Designing a minibinder against ribosomal silencing factor RsfS

The binder covered a surface of clostridial ribosomal silencing factor RsfS made of a beta-sheet face, an adjoining loop and a helical stretch near the C-terminus. Aromatic and aliphatic side chains made up much of it, with acidic groups alongside.

Target sequence: MDAMKAAKIAQEALEDKLGQDIRVLDLRGLSNIADCFVIASGNNVNHLRGMADEIVRKLTLEDVKLHHSEGYSGATWILLDFGNLLIHLFNKEQRDFYGLDHVWSDAKDVK

Starting binder, 70 residues: DLKEYAEKIKNAKSPKEAIILLKKISKEYTVEEISIEFVDVVQEFIKKIPNNPPFLYLLKKEVNSIFKKQ

Computed backbone of the complex, before any changes:
């Protein structure tokens, strides 16, 4: 599946779970690590895990398999790797600390 | 230049600073321009980063995309 289509599905999952400050970044031409990032904030451990679970559920229904994940248990930053799409779910403090939004501020924000 | 970037990475004090520097190198240099000595500096820096699994995973992917392009 095209990374931008998968990102839209993930964005819908995040919206359904009341994810905050959702950004979809087109990385093509800027980095080879993925075609797209989706970045969002959550309020607490259960919120972050719930968003992660819903993303995986919706993408699995579309035959988009999760390749790898990190940080689900600690749930301050959950990374979901779908191959051409990386999902980053943060609490606000960790989002500010790592600053991925700033690092890729020259990326096209897909609205 | 690469020598300047290597010293900045060696002295980076935050994960964000390190990622910014690696991203700049990926835009300015090709794999053919990057020296073995520079790769060693980056690899030693990676060993010193606090154990944060999502950060280590992301950083490993970025380094692989810069220094091992196929």
């Amino acid at each position: 599946m095209d990374a931008m289509k998968a990102a839209k599905i993930a964005q819908e999952a995040l919206e359904d779970k009341l994810g905050q400050d959702i950004r979809v970044l087109d990385l093509r031409g800027l980095s080879n690590i993925a075609d797209c990032f989706v970045i969002a904030s959550g309020n607490n451990v259960n919120h972050l895990r719930g968003m992660a679970d819903e993303i995986v559920r919706k993408l699995t229904l579309e035959d988009v398999k999760l390749h790898h994940s990190e940080g689900y248990s600690g749930a301050t930053w959950i990374l979901l790797d779908f191959g051409n799409l990386l999902i980053h779910l943060f609490n606000k403090e960790q989002r500010d600390f790592y600053g991925l939004d700033h690092v890729w501020s020259d990326a096209k924000d897909v609205k | 230049d690469l020598k300047e970037y290597a010293e900045k990475i060696k002295n980076a004090k935050s994960p964000k600073e390190a990622i910014i520097l690696l991203k700049k190198i990926s835009k300015e240099y090709t794999v053919e321009e990057i020296s073995i000595e520079f790769v060693d500096v980056v690899q030693e820096f990676i060993k010193k980063i606090p154990n944060n699994p999502p950060f280590l995973y992301l950083l490993k992917k970025e380094v692989n995309s810069i220094f091992k392009k196929q």

The binder's fourth helix lay across the target's Trp77, Leu79 and Asp81 and reached its loop at Asn32 and Ile33. The second helix met the target's Tyr98, Val103, Trp104 and Asp106. All structures and outcomes here are model predictions, untested by experiment.

The first design put arginine in place of both Lys23 and Lys61, glutamine in place of Glu62 and alanine in place of Ser65. The lysines had formed salt bridges with target Asp106 and Asp81 respectively, while Glu62 touched target Ile33 and Ser65 target Asn32. The result was a predicted gain in affinity, and this became the running best. Both bridges survived, Arg61 added hydrogen bonds to the target backbone at Ile33 and Gly83, and Ala65 also reached Ile33. Arginine's branched head can engage a carboxylate and backbone carbonyls together, which may have helped, though no substitution was isolated.

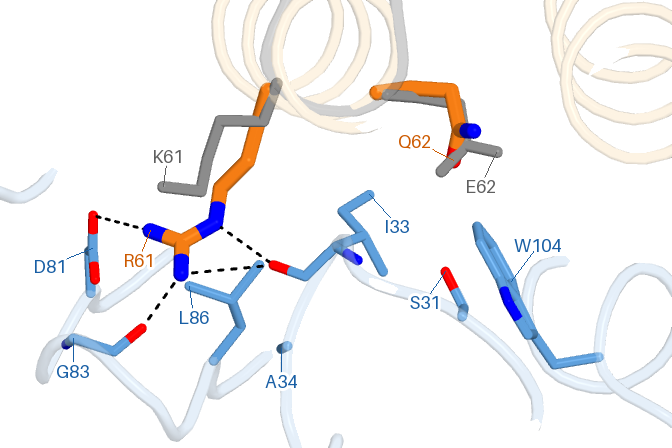
Arginine in place of Lys61 and glutamine in place of Glu62, with old side chains gray, new ones orange and target residues, including Ile33, Asp81 and Gly83, blue. Dashes in these pictures mark polar contacts in a single prediction; the text follows the consensus of the predictions, so the two can differ.

Next came threonine in place of Ser35, a binder loop residue with no lasting target contact. It appeared inconsequential for predicted binding and was not kept. Threonine found no partner either.

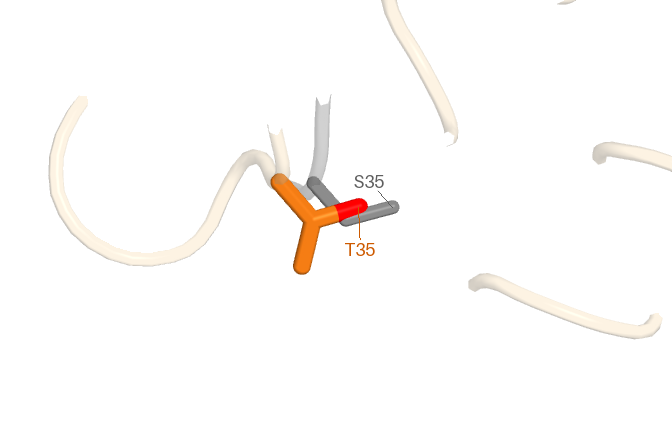
Threonine in place of Ser35, with no target residue near enough to show.

Leucine in place of Ile20 altered a second-helix residue resting against target Val103. The model's guess was that binding was about unchanged, so isoleucine stayed. Leucine made the same contact, suggesting that branching mattered little here.

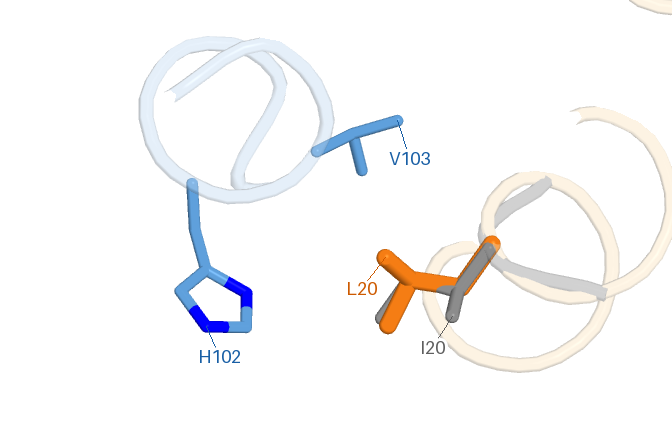
Leucine in place of Ile20, beside target His102 and Val103.

A design with arginine in place of Lys27, which paired with target Asp106, was compared with the running best. Its predicted binding was judged equivalent, and lysine remained. Arginine formed the same salt bridge and added nothing, so either positive charge seemed to serve.

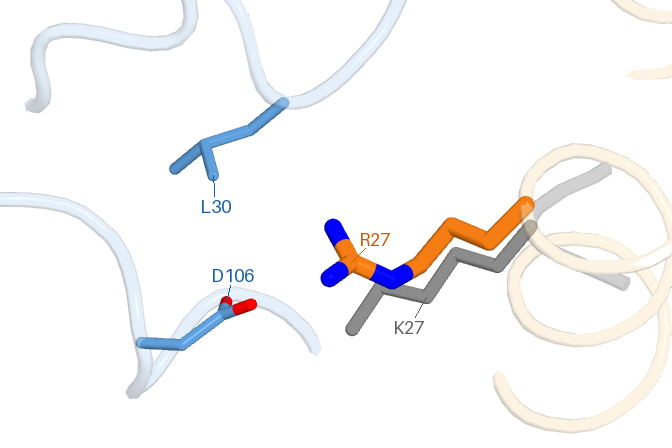
Arginine in place of Lys27, near target Leu30 and Asp106.

Lysine in place of Gln62, which lay against target Ile33, led to a predicted loss of affinity and was dropped. The binder could not be placed reliably, so no contacts explain the loss. Another positive charge next to the binder's Arg61 may have been unfavorable.

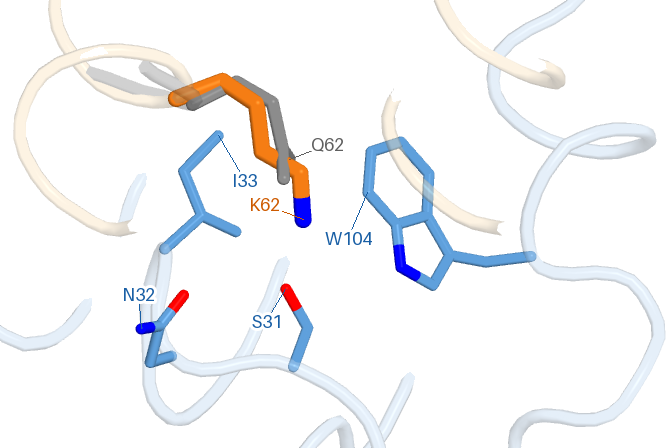
Lysine in place of Gln62, with target Asn32, Ile33 and Trp104.

The sixth design had leucine in place of Pro54 and alanine in place of Tyr57. The proline had sat against target Glu70, Gly71 and Trp77; the tyrosine had covered target His68, Glu70 and Leu79 and hydrogen-bonded to Asp81. The pair appeared severely detrimental to predicted binding and was discarded. No trustworthy complex emerged. Alanine cannot supply tyrosine's broad ring or hydroxyl, and proline suits a helix's first turn, so either change could have been responsible.

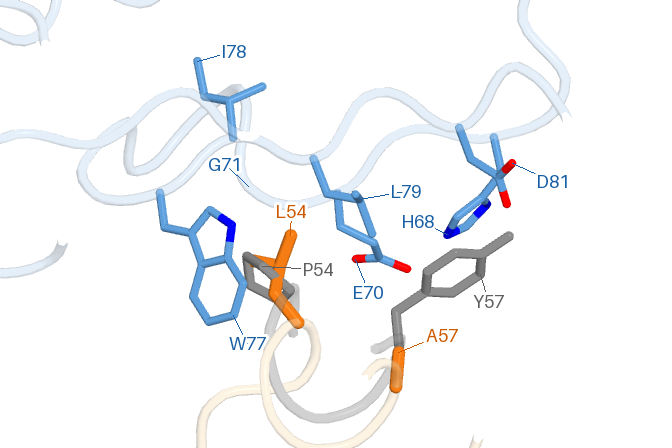
Leucine in place of Pro54 and alanine in place of Tyr57, with target Glu70, Trp77, Leu79 and Asp81.

Another design combined serine in place of Ile19, proline in place of Arg23, aspartate in place of Pro54 and tyrosine in place of Arg61. Ile19 had touched target Val103 and Trp104, Pro54 target Glu70 and Trp77, and the arginines target Asp106 and Asp81. The prediction was that this greatly weakened binding, and it was set aside. The binding geometry was uncertain, but a proline within a helix, an acid near target Glu70 and the removal of salt-bridging and hydrophobic groups were all plausible causes.

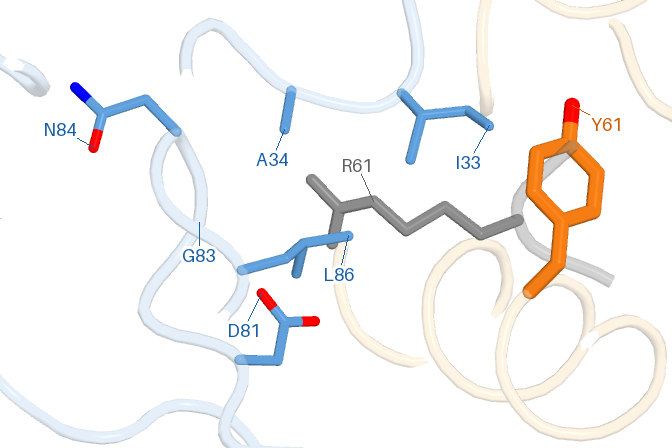
Tyrosine in place of Arg61, with target Ile33, Asp81 and Leu86.

Glutamate in place of Ser26 changed a second-helix position that had no stable hold on the target. Its predicted binding was judged better, making it the running best. Glu26 lay against target Ser31 and hydrogen-bonded to it and to the backbone of Asn32. The longer side chain probably spanned a gap that serine could not.

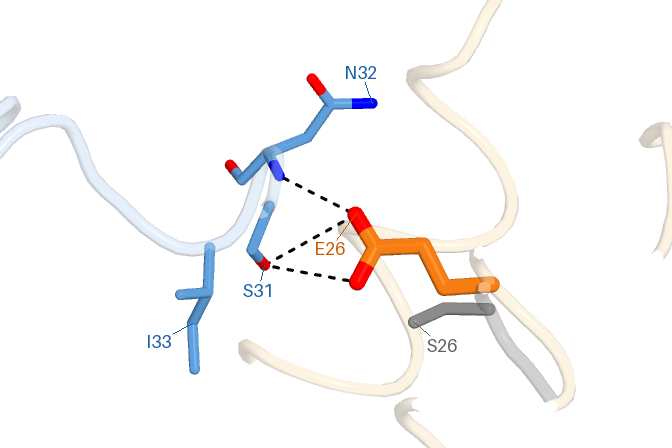
Glutamate in place of Ser26, by target Ser31, Asn32 and Ile33.

The ninth design put lysine in place of Arg23, methionine in place of Asn52 and leucine in place of Ala65. On the target, the arginine had engaged Val103, Trp104 and Asp106, the asparagine had hydrogen-bonded to Tyr98, and the alanine had fitted against Asn32 and Ile33. Predicted affinity fell, and none was kept. Lys23 preserved arginine's contacts. Met52 touched target Trp77 and Tyr98 without the hydrogen bond, and Leu65 lacked alanine's backbone hydrogen bond to target Asn32. Losing those polar links may have outweighed the added packing.

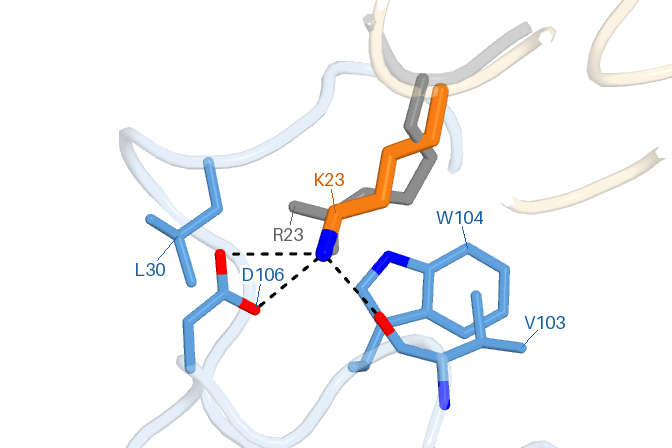
Lysine in place of Arg23, near target Val103, Trp104 and Asp106.

Threonine in place of Glu26, the partner of target Ser31 and Asn32, appeared strongly detrimental to predicted binding, so glutamate stayed. Threonine made no persistent contact, and the binder's Ala65 slipped off target Ile33. Like serine, it was presumably too short, though reach alone does not explain why this loss exceeded the earlier gain.

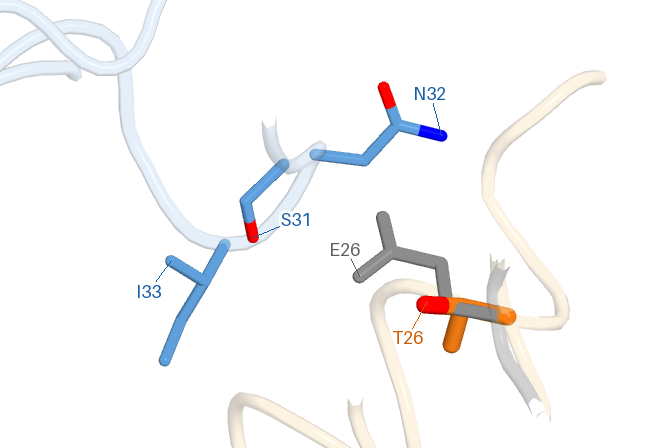
Threonine in place of Glu26, by target Ser31, Asn32 and Ile33.

Glutamate then went in place of Leu58, which nestled among target Ile33, Trp77, His88, Leu100 and Trp104. The expectation was that this weakened binding, and leucine was retained. Glu58 touched only target Phe37 and Trp77, and the binder's Ile19 lost target Trp104. Burying a charge in this largely hydrophobic pocket was the likely cost.

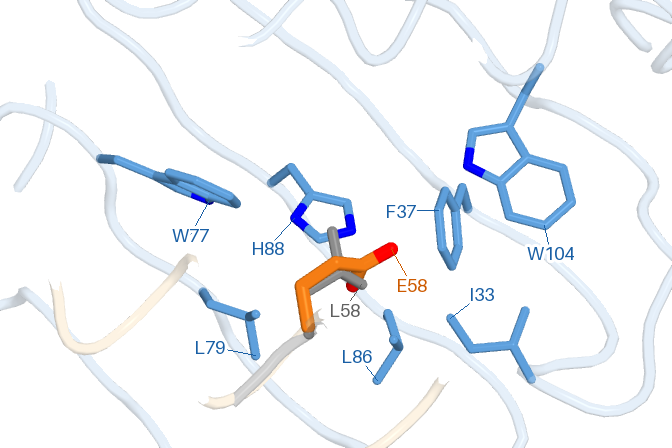
Glutamate in place of Leu58, among target Ile33, Phe37, Trp77 and His88.

Arginine in place of Lys68, which only grazed target Asn32 from the end of the fourth helix, was weighed against the running best. Its computed binding was judged equivalent, and it was not adopted. Arginine remained just as peripheral.

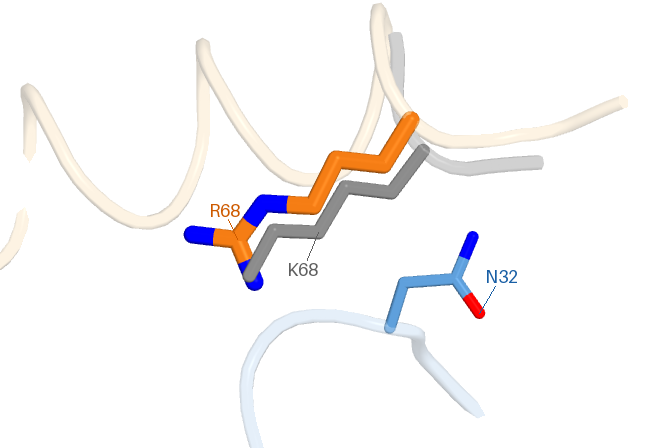
Arginine in place of Lys68, near target Asn32.

The next design had methionine in place of Phe55, which lay on target Trp77 and Tyr98, and asparagine in place of Lys69, which brushed target Asn32. It brought a predicted affinity gain and became the running best. Both new residues kept those contacts, while the binder's Pro15 lost target Phe97 and Tyr98 and its Lys16 lost target His102. Flexible methionine may fit the aromatic rings more easily, but the contacts do not account for the gain.

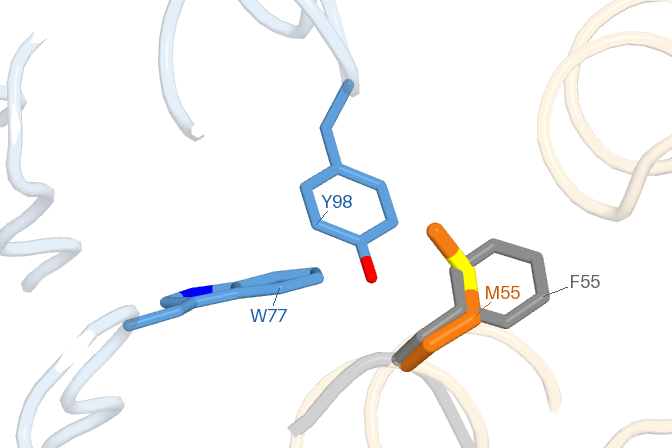
Methionine in place of Phe55, beside target Trp77 and Tyr98.

Valine in place of Ile19, serine in place of Arg23, histidine in place of Arg61 and serine in place of Asn69 came together. Ile19 had touched target Trp104, the arginines had held the target's aspartates and backbone, and Asn69 had skimmed target Asn32. The set appeared highly detrimental to modelled binding and was rejected. Ser23 and His61 made neither salt bridges nor backbone hydrogen bonds, Val19 shifted to target Val103, and Ser69 stayed marginal. Losing the arginines seemed the likeliest cause, although the effects could not be separated.

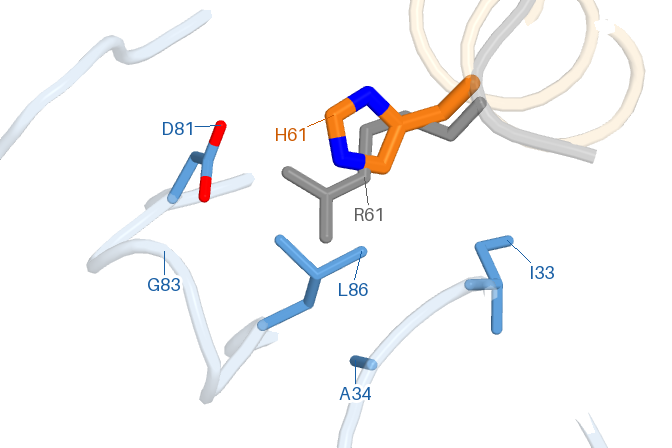
Histidine in place of Arg61, with target Ile33, Asp81 and Gly83.

Serine in place of Val31 affected a binder loop position without a regular target partner. The model's guess was that binding stayed much the same, so valine remained. Serine was likewise unengaged, and the binder's Leu58 lost target Trp104 at no evident cost.

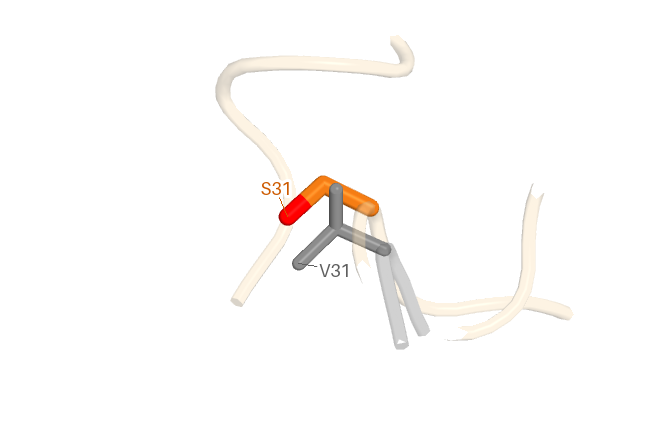
Serine in place of Val31, with no target residue close enough to draw.

The sixteenth design put phenylalanine in place of Ile19, glutamate in place of Asn64 and leucine in place of Phe67. Only Ile19 had consistently touched the target, at Trp104. Predicted binding was judged better, and all three entered the running best. Phe19 reached target Tyr98, Leu100 and Val103, and the binder's Pro15 regained target Phe97 and Tyr98. The larger ring may have filled this hydrophobic patch better, though Glu64 and Leu67, still outside the interface, could have contributed indirectly.

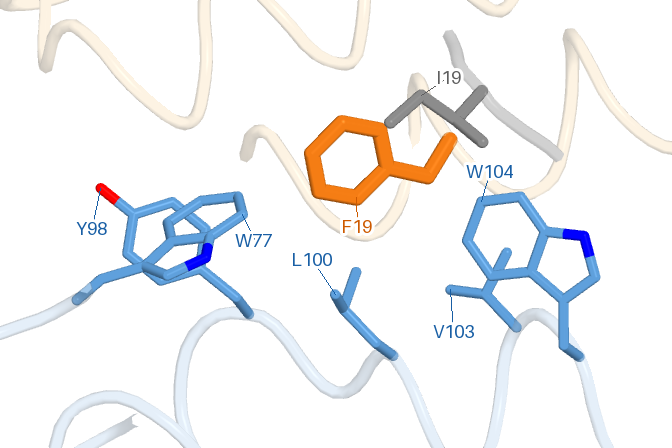
Phenylalanine in place of Ile19, among target Tyr98, Leu100, Val103 and Trp104.

Serine in place of Lys68, on the fringe of target Asn32, gave parity in predicted affinity and was not kept. Serine also scarcely met the target, suggesting that neither length nor charge mattered much there.

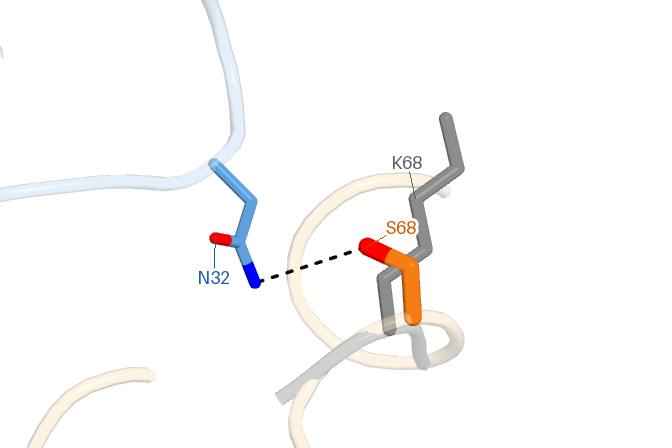
Serine in place of Lys68, near target Asn32.

Phenylalanine in place of Tyr29, a binder loop residue with no sustained target contact, appeared beneficial to predicted binding and was carried forward. Phe29 also stayed off the target, while the binder's Lys16 lost a hydrogen bond to target His102 and its Pro54 lost touch with target Leu79. The contacts leave this gain unexplained.

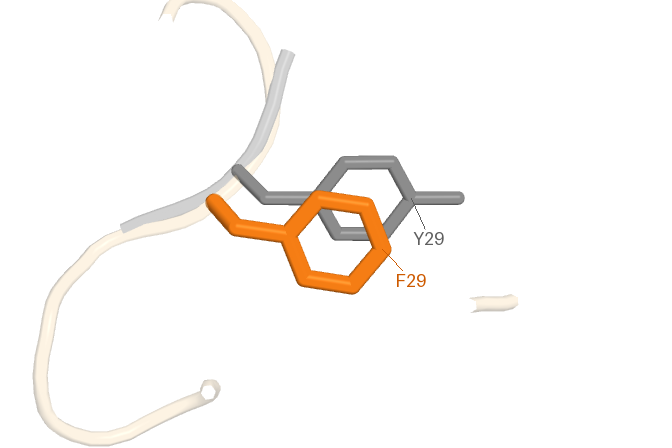
Phenylalanine in place of Tyr29, with no target residue in range.

Another design had methionine in place of Asp1, glutamate in place of Pro15 and serine in place of Ala65. Asp1 had no settled contact, Pro15 had rested on target Phe97 and Tyr98, and Ala65 on target Asn32 and Ile33. The prediction was that binding weakened greatly, and the running best stood. Met1 remained unengaged, Glu15 hardly reached Tyr98, and Ser65 hydrogen-bonded to the target loop's backbone. Placing a charge beside the aromatic patch was a plausible cause, but it was never tried alone.

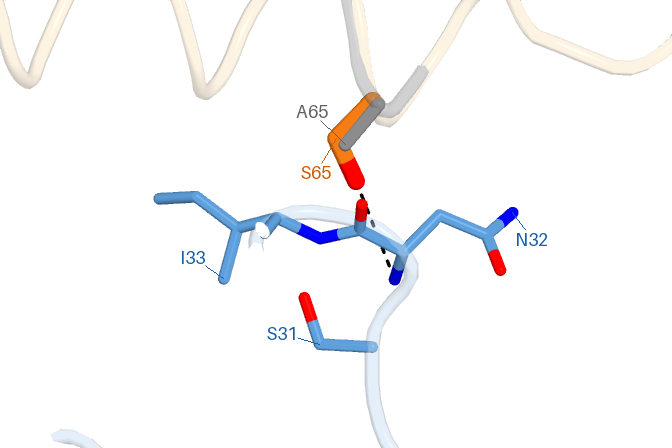
Serine in place of Ala65, by target Ser31, Asn32 and Ile33.

The best design overall was the eighteenth, with a confidently modelled interface and far better predicted binding than the start.

Its sequence: DLKEYAEKIKNAKSPKEAFILLRKIEKEFTVEEISIEFVDVVQEFIKKIPNNPPMLYLLKRQVEAILKNQ

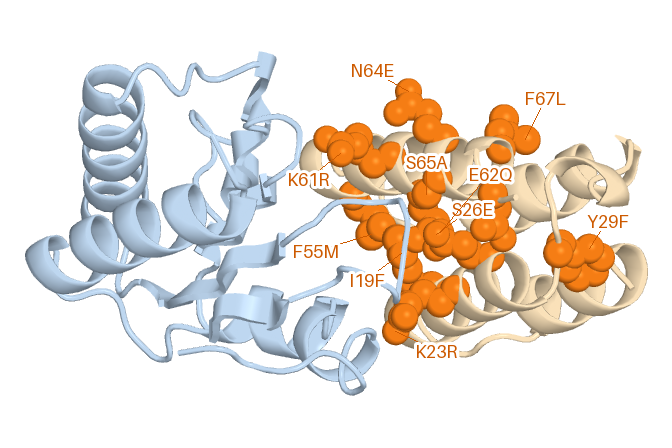
The final complex, with the target pale blue, the binder pale orange and side chains that differ from the start as orange spheres.

The predictions favor a hydrophobic center held by long polar side chains. On the binder's fourth helix, that means leucine at 58 in the pocket by target Ile33 and Trp77, with Pro54, Met55 and Tyr57 covering the neighboring surface. On the second helix, Pro15 suits target Phe97 and Tyr98, and a large hydrophobic residue at 19 suits target Val103 and Trp104, where Phe19 settled in the final model. Around these, the favored binder has glutamate at 26 reaching target Ser31 and Asn32, arginine at 61 for target Asp81 and the nearby backbone, positive charges at 23 and 27 for target Asp106, asparagine at 52 for target Tyr98 and a small alanine at 65.

The evidence is cleanest at binder positions 26 and 58, which were changed alone; most other preferences rest on combined substitutions. The predictions argue against an acid at 58, a short side chain at 26 and lysine at 62, and less directly against acids at 15 or 54, proline at 23 and removing Tyr57 or the salt bridges. Substitutions at binder positions 31, 35 and 68 made little predicted difference.